Changing a minibinder against a PemK/MazF family toxin

The target is a type II toxin-antitoxin system PemK/MazF family toxin from Actinomycetota.

Target sequence: MGGEPVRSHAESRSRPAGAGVGAGGRADHDRGLPAAASGSRLGSHGYSPGGGDGAGVVARNEIYWANLDPPSGRHPVCVLTRTAVIPMLHTIACAAITRTIRGIPAEVEVGRAEGLSHPGVINCDTIMAVPKAILDSEPLGKLDVVKQAELDRALRFALDMTH

Starting binder: QASDDEIVDRLVAAWNRYANDDGKRYAALAEIAKGLSAETARKVLARFRKKVPPEGLRALDEFSRTFLAQVEAGKRDLM

Modelled complex:
């Protein structure tokens, strides 16, 4: 689940998501596709932490809008890189969040509890290197401890990590 | 220049201040260590390590190894 997201094993139906808002995260389906999302999404997030101008202060398990280049555009992503080293990196690993749900172990269901407006999944078969500078300055949300454990399992499955 | 003791104290204070925000926690550690020589960074991070609970050591060791590698390469490509 962290290098090359090439697993698309869809055969085991996973449970339906229990939680919240959808993940507008499908590169090809997402509601974020409709507009060239290159507009500076500037929302005054109401919080002006030290130095946060949309980069620098991010952590694993947080969900952000990422302002990717066309055709992907603006997509929600989940940060995968271990938090301890993020301050020293320009580019971090993220999993795409999509509304296409296949029900496989490489997926983690997410929704409103994670700050998304639609149900969807963190797709650990689609991992990207994302510059911190293109993330919105504030996260949409953060996975709780239960979802973090699910993410860990989904990553191990997607990356075929047996030990 | 701040003494090694002062730097260690700042690292401990930042660690405790951001106990519930790992993103800010590690960003603060990087900022405090910014500009240190490899020799000083190695010494202060080792002393700081002794003050971190066991649960935090794995992540701290990853921070320390990565930070020191970048300092020794002569590059600071964060911040």
């Amino acid at each position: 689940m962290g290098g090359e997201p090439v697993r698309s094993h869809a055969e085991s139906r996973s449970r339906p998501a229990g939680a919240g808002v959808g993940a507008g995260g499908r590169a090809d389906h997402d509601r974020g596709l409709p507009a060239a999302a290159s507009g500076s999404r500037l929302g005054s997030h109401g919080y002006s932490p030290g130095g946060g101008d949309g980069a620098g202060v991010v952590a694993r398990n947080e969900i952000y809008w990422a302002n990717l280049d066309p055709p992907s555009g603006r997509h929600p992503v989940c940060v995968l890189t271990r938090t301890a080293v993020i301050p020293m990196l320009h580019t971090i690993a993220c999993a795409a969040i999509t509304r296409t749900i296949r029900g496989i172990p490489a997926e983690v269901e997410v929704g409103r509890a994670e700050g998304l407006s639609h149900p969807g999944v963190i797709n650990c078969d689609t991992i990207m290197a994302v510059p911190k500078a293109i993330l919105d300055s504030e996260p949409l949300g953060k996975l709780d401890v239960v979802k973090q454990a699910e993410l860990d399992r989904a990553l191990r499955f997607a990356l075929d990590m047996t030990h | 220049q701040a003494s090694d003791d002062e730097i260690v104290d700042r690292l401990v204070a930042a660690w405790n201040r951001y106990a519930n925000d790992d993103g800010k926690r590690y960003a603060a550690l990087a900022e405090i260590a910014k500009g240190l020589s490899a020799e000083t960074a190695r010494k202060v991070l080792a002393r700081f390590r002794k003050k971190v609970p066991p649960e935090g050591l794995r992540a701290l060791d990853e921070f320390s190894r990565t930070f020191l590698a970048q300092v020794e390469a002569g590059k600071r490509d964060l911040m």

All structures and effects on binding here are a model's predictions, not measurements.

Mutant 1. E62L replaces the binder's Glu62, in helix 4, which lies against the target's Arg82 and forms a salt bridge with it. Predicted engagement with the target fades sharply, and the starting design remains the running best. The model cannot place the mutant reliably. Leucine has no charge to offer arginine, so losing the ion pair is the likely cause.

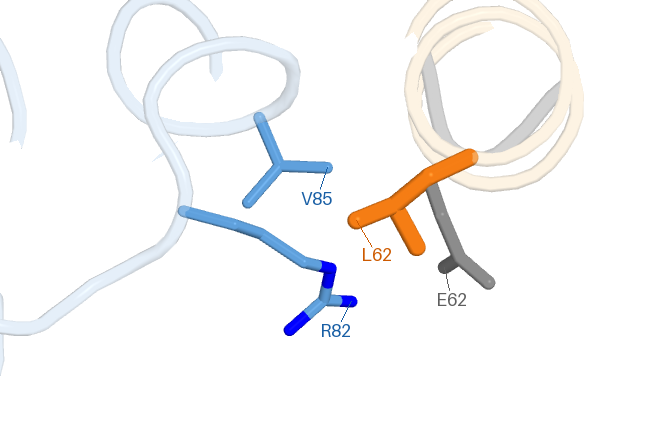
E62L laid onto the earlier pose near target Arg82 and Val85, with the old side chain gray, the new one orange and target residues blue. The close-ups each come from a single predicted structure, whose polar contacts are dashed; the text counts only contacts that most of the models share.

Mutant 2. Y26K changes the binder's Tyr26, in helix 2, which rests on target Thr83, Ala84 and Pro87, while E62I replaces the partner of target Arg82. Predicted affinity goes far down, and the pair is dropped. No dependable pose emerges. Either change could be responsible: isoleucine cannot form the salt bridge, and lysine brings charge to a largely nonpolar patch.

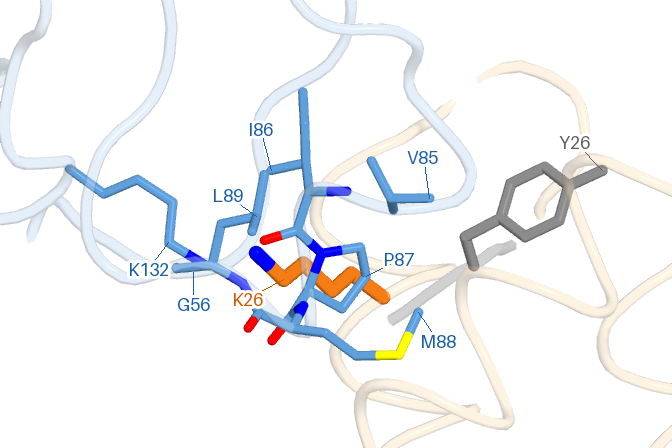
Y26K overlaid on the earlier pose, with target residues including Val85, Pro87 and Met88.

Mutant 3. G23W enlarges the binder's Gly23, in helix 2, which only grazes target Val57, Val58, Ala59 and Thr83. E62D shortens the acid facing target Arg82. The binder is predicted to hold the target far less firmly, so neither change stays. Its placement is uncertain. Aspartate keeps the charge, while tryptophan may not fit where glycine sat, but their effects cannot be separated here.

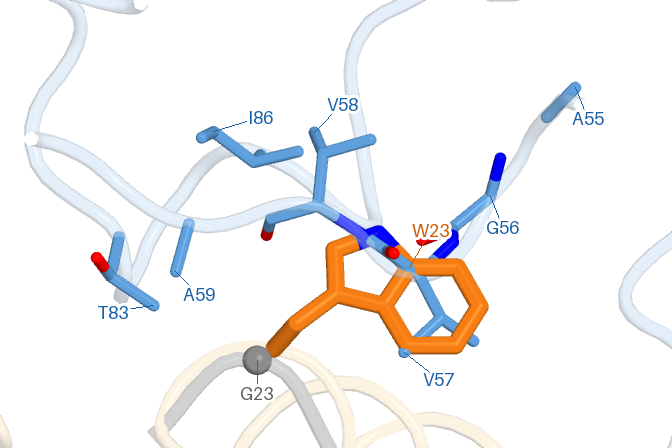
G23W overlaid on the earlier pose, near target Val57, Val58, Ala59 and Thr83.

Mutant 4. D22N neutralizes the binder's Asp22, in helix 2 against target Thr83, and Y26F removes the hydroxyl from the ring lying on target Thr83, Ala84 and Pro87. Modelled engagement fades markedly, and the running best stands. There is no trustworthy pose. Both changes are conservative, and the earlier contacts do not explain so large a loss.

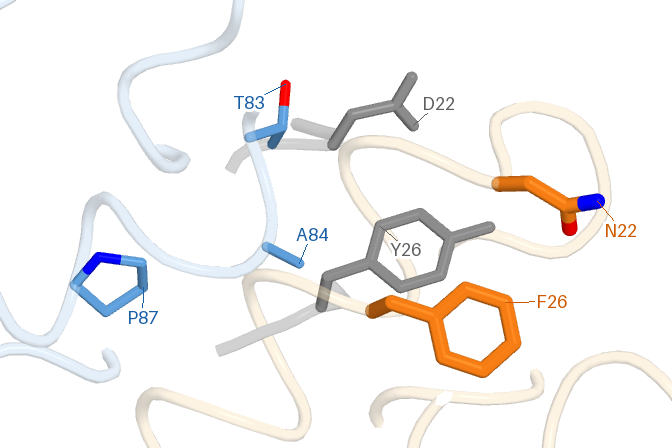
Y26F and D22N, with target Thr83, Ala84 and Pro87.

Mutant 5. A30F puts a ring on the binder's Ala30, a helix 2 residue that just brushes target Pro87. Predicted affinity goes far up, making this the running best. Phe30 lies against both Pro87 and Met88 of the target. The binder shifts, and its Asp22 loses its close fit to target Thr83. The ring probably covers nonpolar surface that alanine was too small to reach.

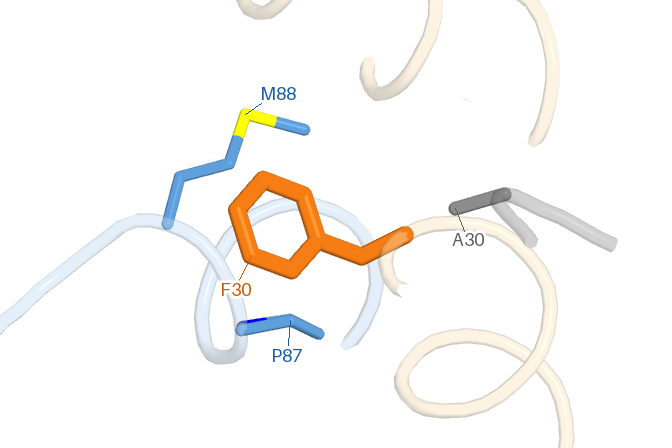
A30F, with target Pro87 and Met88.

Mutant 6. A59I enlarges the binder's Ala59, in helix 4 and in marginal contact with target Ala84. D77K reverses the charge of a binder loop residue with no lasting target contact. The binder is expected to hold far less firmly, and both changes are discarded. The model settles on no clear pose. Branched isoleucine may crowd the target's helix, though the lysine could also contribute.

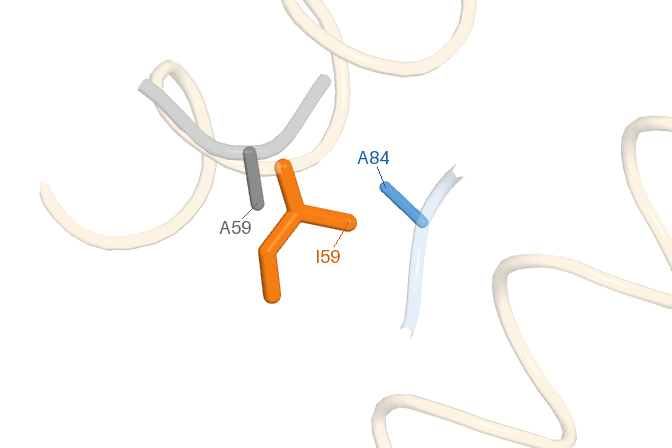
A59I overlaid on the earlier pose, beside target Ala84.

Mutant 7. D22E lengthens the binder's Asp22, now only skimming target Thr83, and K75R swaps one base for another in a binder loop that has no regular contact. Engagement likely remains steady, and the running best is unchanged. Glu22 reaches the target's Thr83, while Arg75 stays uninvolved. Restoring this contact apparently adds little.

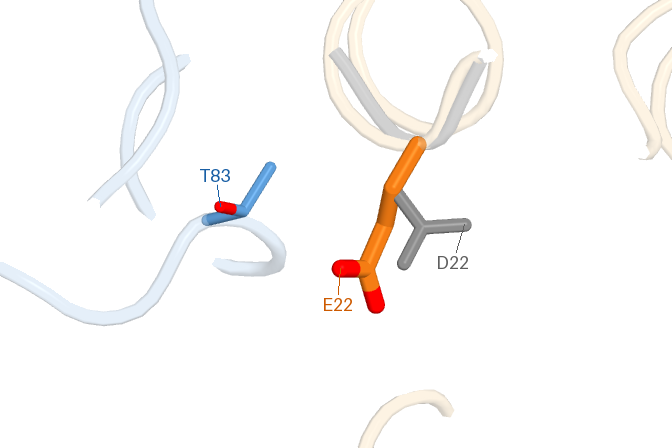
D22E beside target Thr83, with the old binder overlaid on the new pose.

Mutant 8. A27I enlarges the binder's Ala27, in helix 2 against target Val57, and E62M replaces the acid paired with target Arg82. Computed affinity falls steeply, so the pair is set aside. The mutant cannot be positioned with confidence. Methionine's lack of charge may be enough to explain this, leaving the effect of Ile27 unknown.

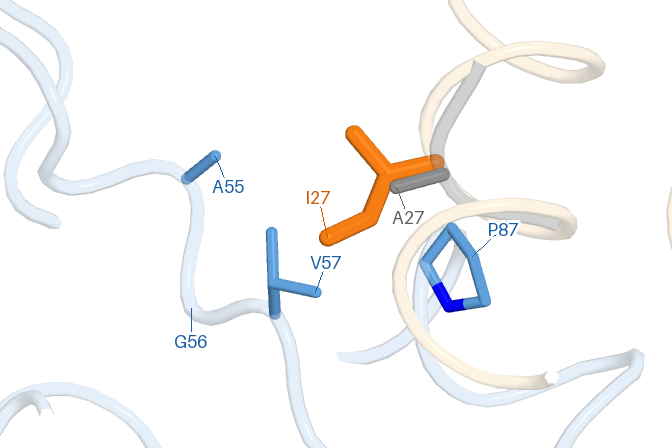
A27I overlaid on the earlier pose, near target Ala55, Gly56, Val57 and Pro87.

Mutant 9. E62R reverses the charge on the binder's side of the salt bridge to target Arg82. The predicted hold on the target is far weaker, and the running best keeps its glutamate. No reliable complex is found. Two arginines would face each other, presumably turning attraction into repulsion.

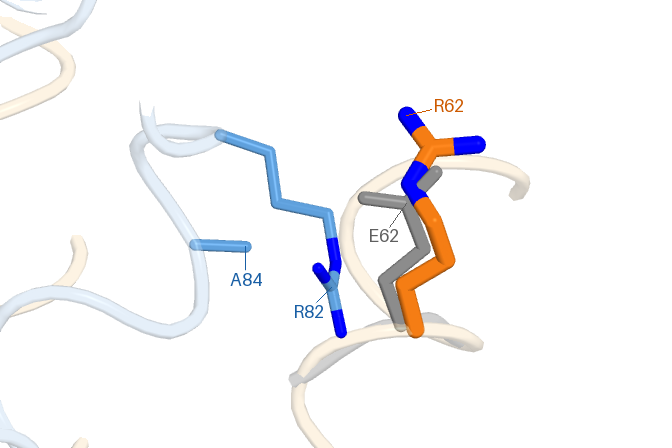
E62R overlaid on the earlier pose, with target Arg82 and Ala84.

Mutant 10. Y26L replaces the binder's Tyr26, which now rests on target Ala84 and Pro87. Predicted engagement fades greatly, and the tyrosine stays. The pose is again uncertain. This lone change suggests that being hydrophobic is not enough here. Tyrosine's flat ring may suit the proline surface, and its hydroxyl may matter too, since the mutant containing Y26F also fared poorly.

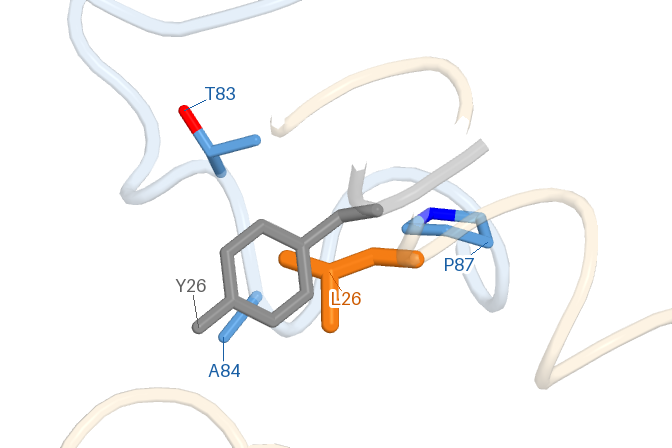
Y26L, with target Thr83, Ala84 and Pro87.

Mutant 11. K24R changes the binder's Lys24, in helix 2 against target Val57, and D77P puts proline in the binder's loop, at a position with no steady target contact. Predicted affinity goes up, and both changes enter the running best. The pose shifts, with Arg24 still on target Val57 and Pro77 still uninvolved. The contacts do not explain the gain. Arginine's broader tip or a stiffer loop might help, but neither is tested alone.

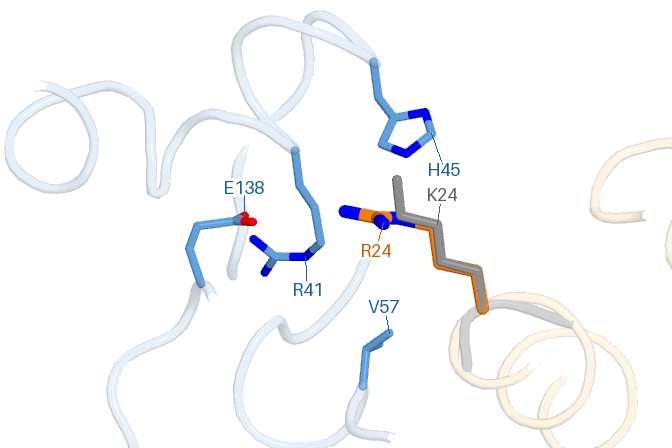
K24R with target Arg41, His45, Val57 and Glu138, the old binder overlaid on the new pose.

Mutant 12. Y26D replaces the binder's ring on target Ala84 and Pro87, and E62D shortens the partner of target Arg82. In the model, the binder holds far less firmly, and the running best stands. No convincing pose remains. A small acid seems a poor cover for nonpolar surface, in line with the other Tyr26 replacements, though the two changes are not separated.

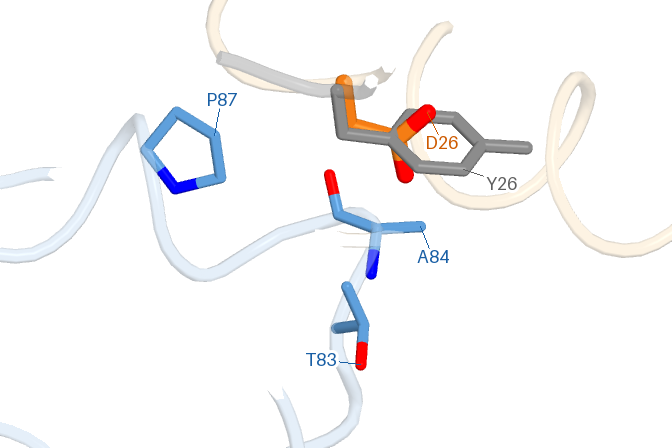
Y26D overlaid on the earlier pose, with target Thr83, Ala84 and Pro87.

Mutant 13. F30K replaces the binder's ring on target Pro87 and Met88, and F63M replaces its helix 4 ring on target Ala84 and Met88. Expected engagement fades steeply, so both phenylalanines stay. The model is unsure where the mutant sits. Trading two rings for flexible chains, one of them charged, probably undoes the packing around the target's methionine.

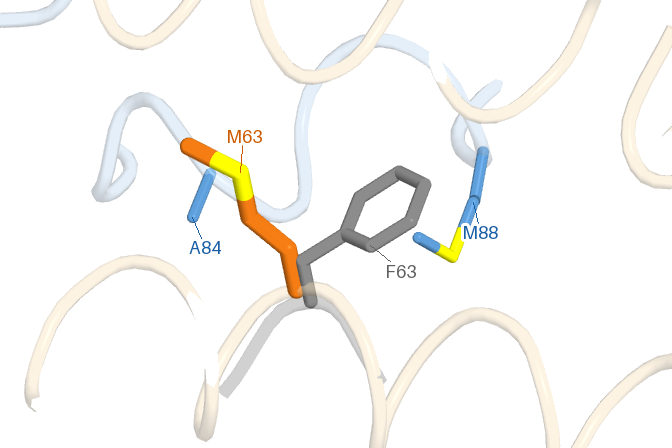
F63M overlaid on the earlier pose, with target Ala84 and Met88.

Mutant 14. Y18F removes a hydroxyl from the binder's Tyr18, a loop residue in faint contact with target His45. F63H alters the binder's ring on target Ala84 and Met88. Predicted affinity goes far down, and neither change is kept. There is no well-defined pose. Smaller, more polar histidine may suit this nonpolar site poorly, although Y18F cannot be cleared.

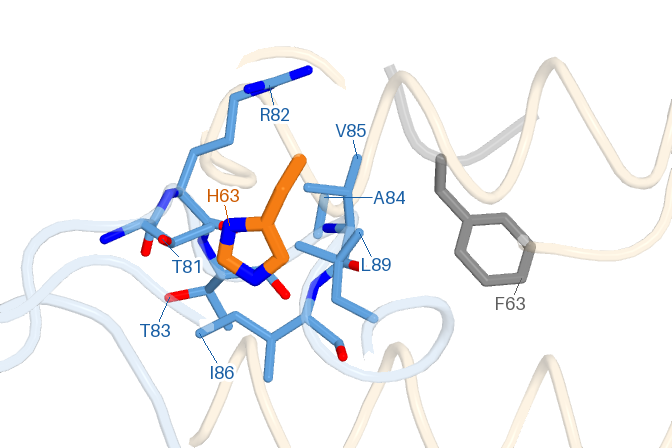
F63H overlaid on the earlier pose, with target residues including Arg82, Ala84 and Val85.

Mutant 15. E62Q makes the binder's partner for target Arg82 an amide, and F63Y adds a hydroxyl to the neighbouring ring on target Ala84 and Met88. The modelled hold is far weaker, leaving the running best in place. The mutant has no secure placement. Glutamine keeps glutamate's shape without its charge, which could account for the loss, though the hydroxyl may also be hard to bury.

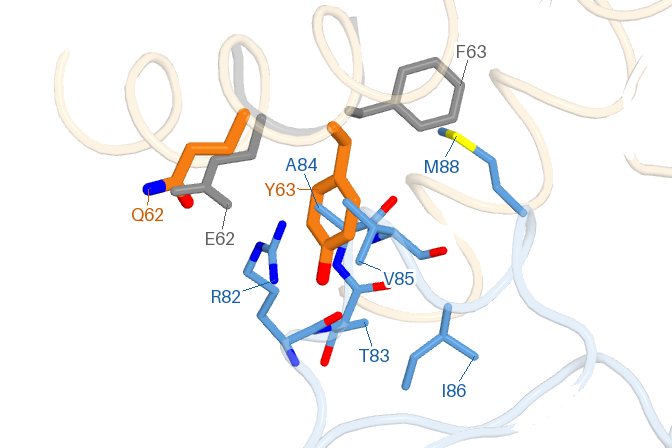
F63Y and E62Q overlaid on the earlier pose, with target residues including Arg82, Ala84 and Met88.

Mutant 16. E62D shortens the binder's acid paired with target Arg82, and L78D replaces the binder's Leu78, a loop residue lying on target Met88. Engagement likely intensifies, and this becomes the running best. In a shifted pose, Asp62 keeps the salt bridge and also nestles against target Arg82, while Asp78 makes no lasting contact. Neither change can take sole credit. Aspartate can evidently serve at 62, so the losses in mutants 3 and 12 probably owe more to G23W and Y26D.

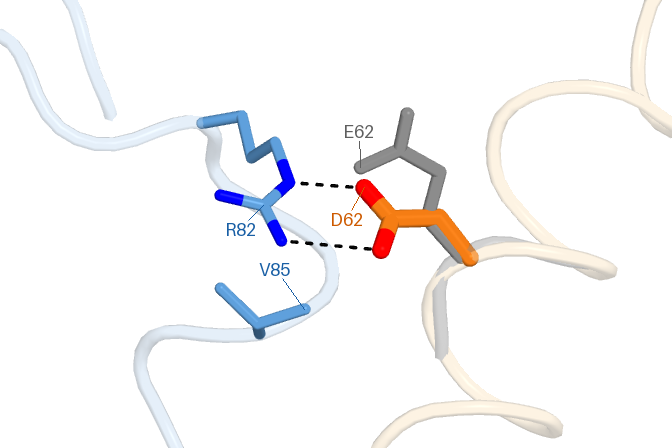
E62D with target Arg82 and Val85, the old binder overlaid on the new pose.

The best design overall is mutant 16, which carries K24R, A30F, E62D, D77P and L78D. It is predicted to bind far better than the starting design, and its interface is modelled with confidence.

Final binder: QASDDEIVDRLVAAWNRYANDDGRRYAALFEIAKGLSAETARKVLARFRKKVPPEGLRALDDFSRTFLAQVEAGKRPDM

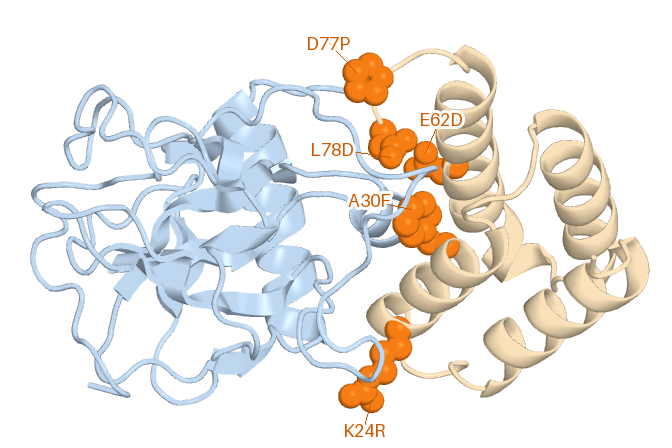
The whole final complex, with the target pale blue, the binder pale orange and side chains that differ from the start as orange spheres.

The predictions favor a binder that covers the target's short helix from Ala84 to Met88 with largely nonpolar side chains and places an acid beside target Arg82. At binder position 62, glutamate and aspartate both form the salt bridge, whereas every mutant with a neutral or positive residue there fares far worse.

On the binder's helix 2, the model favors tyrosine at 26, over target Ala84 and Pro87, and phenylalanine at 30, over target Pro87 and Met88, the clearest single gain. On helix 4, Phe63 covers target Ala84 and Met88 and seems worth keeping, although its replacements all came with other changes. The binder's Thr66 lies on target Val85 and Met88, and its Phe67 and Gln70 also meet Met88; these three were never varied.

The predictions argue against removing the negative charge at binder position 62, replacing Tyr26, or putting polar or charged groups in place of the rings around target Met88. Added bulk at binder positions 23, 27 and 59 also looks risky, though each was tried only alongside another change.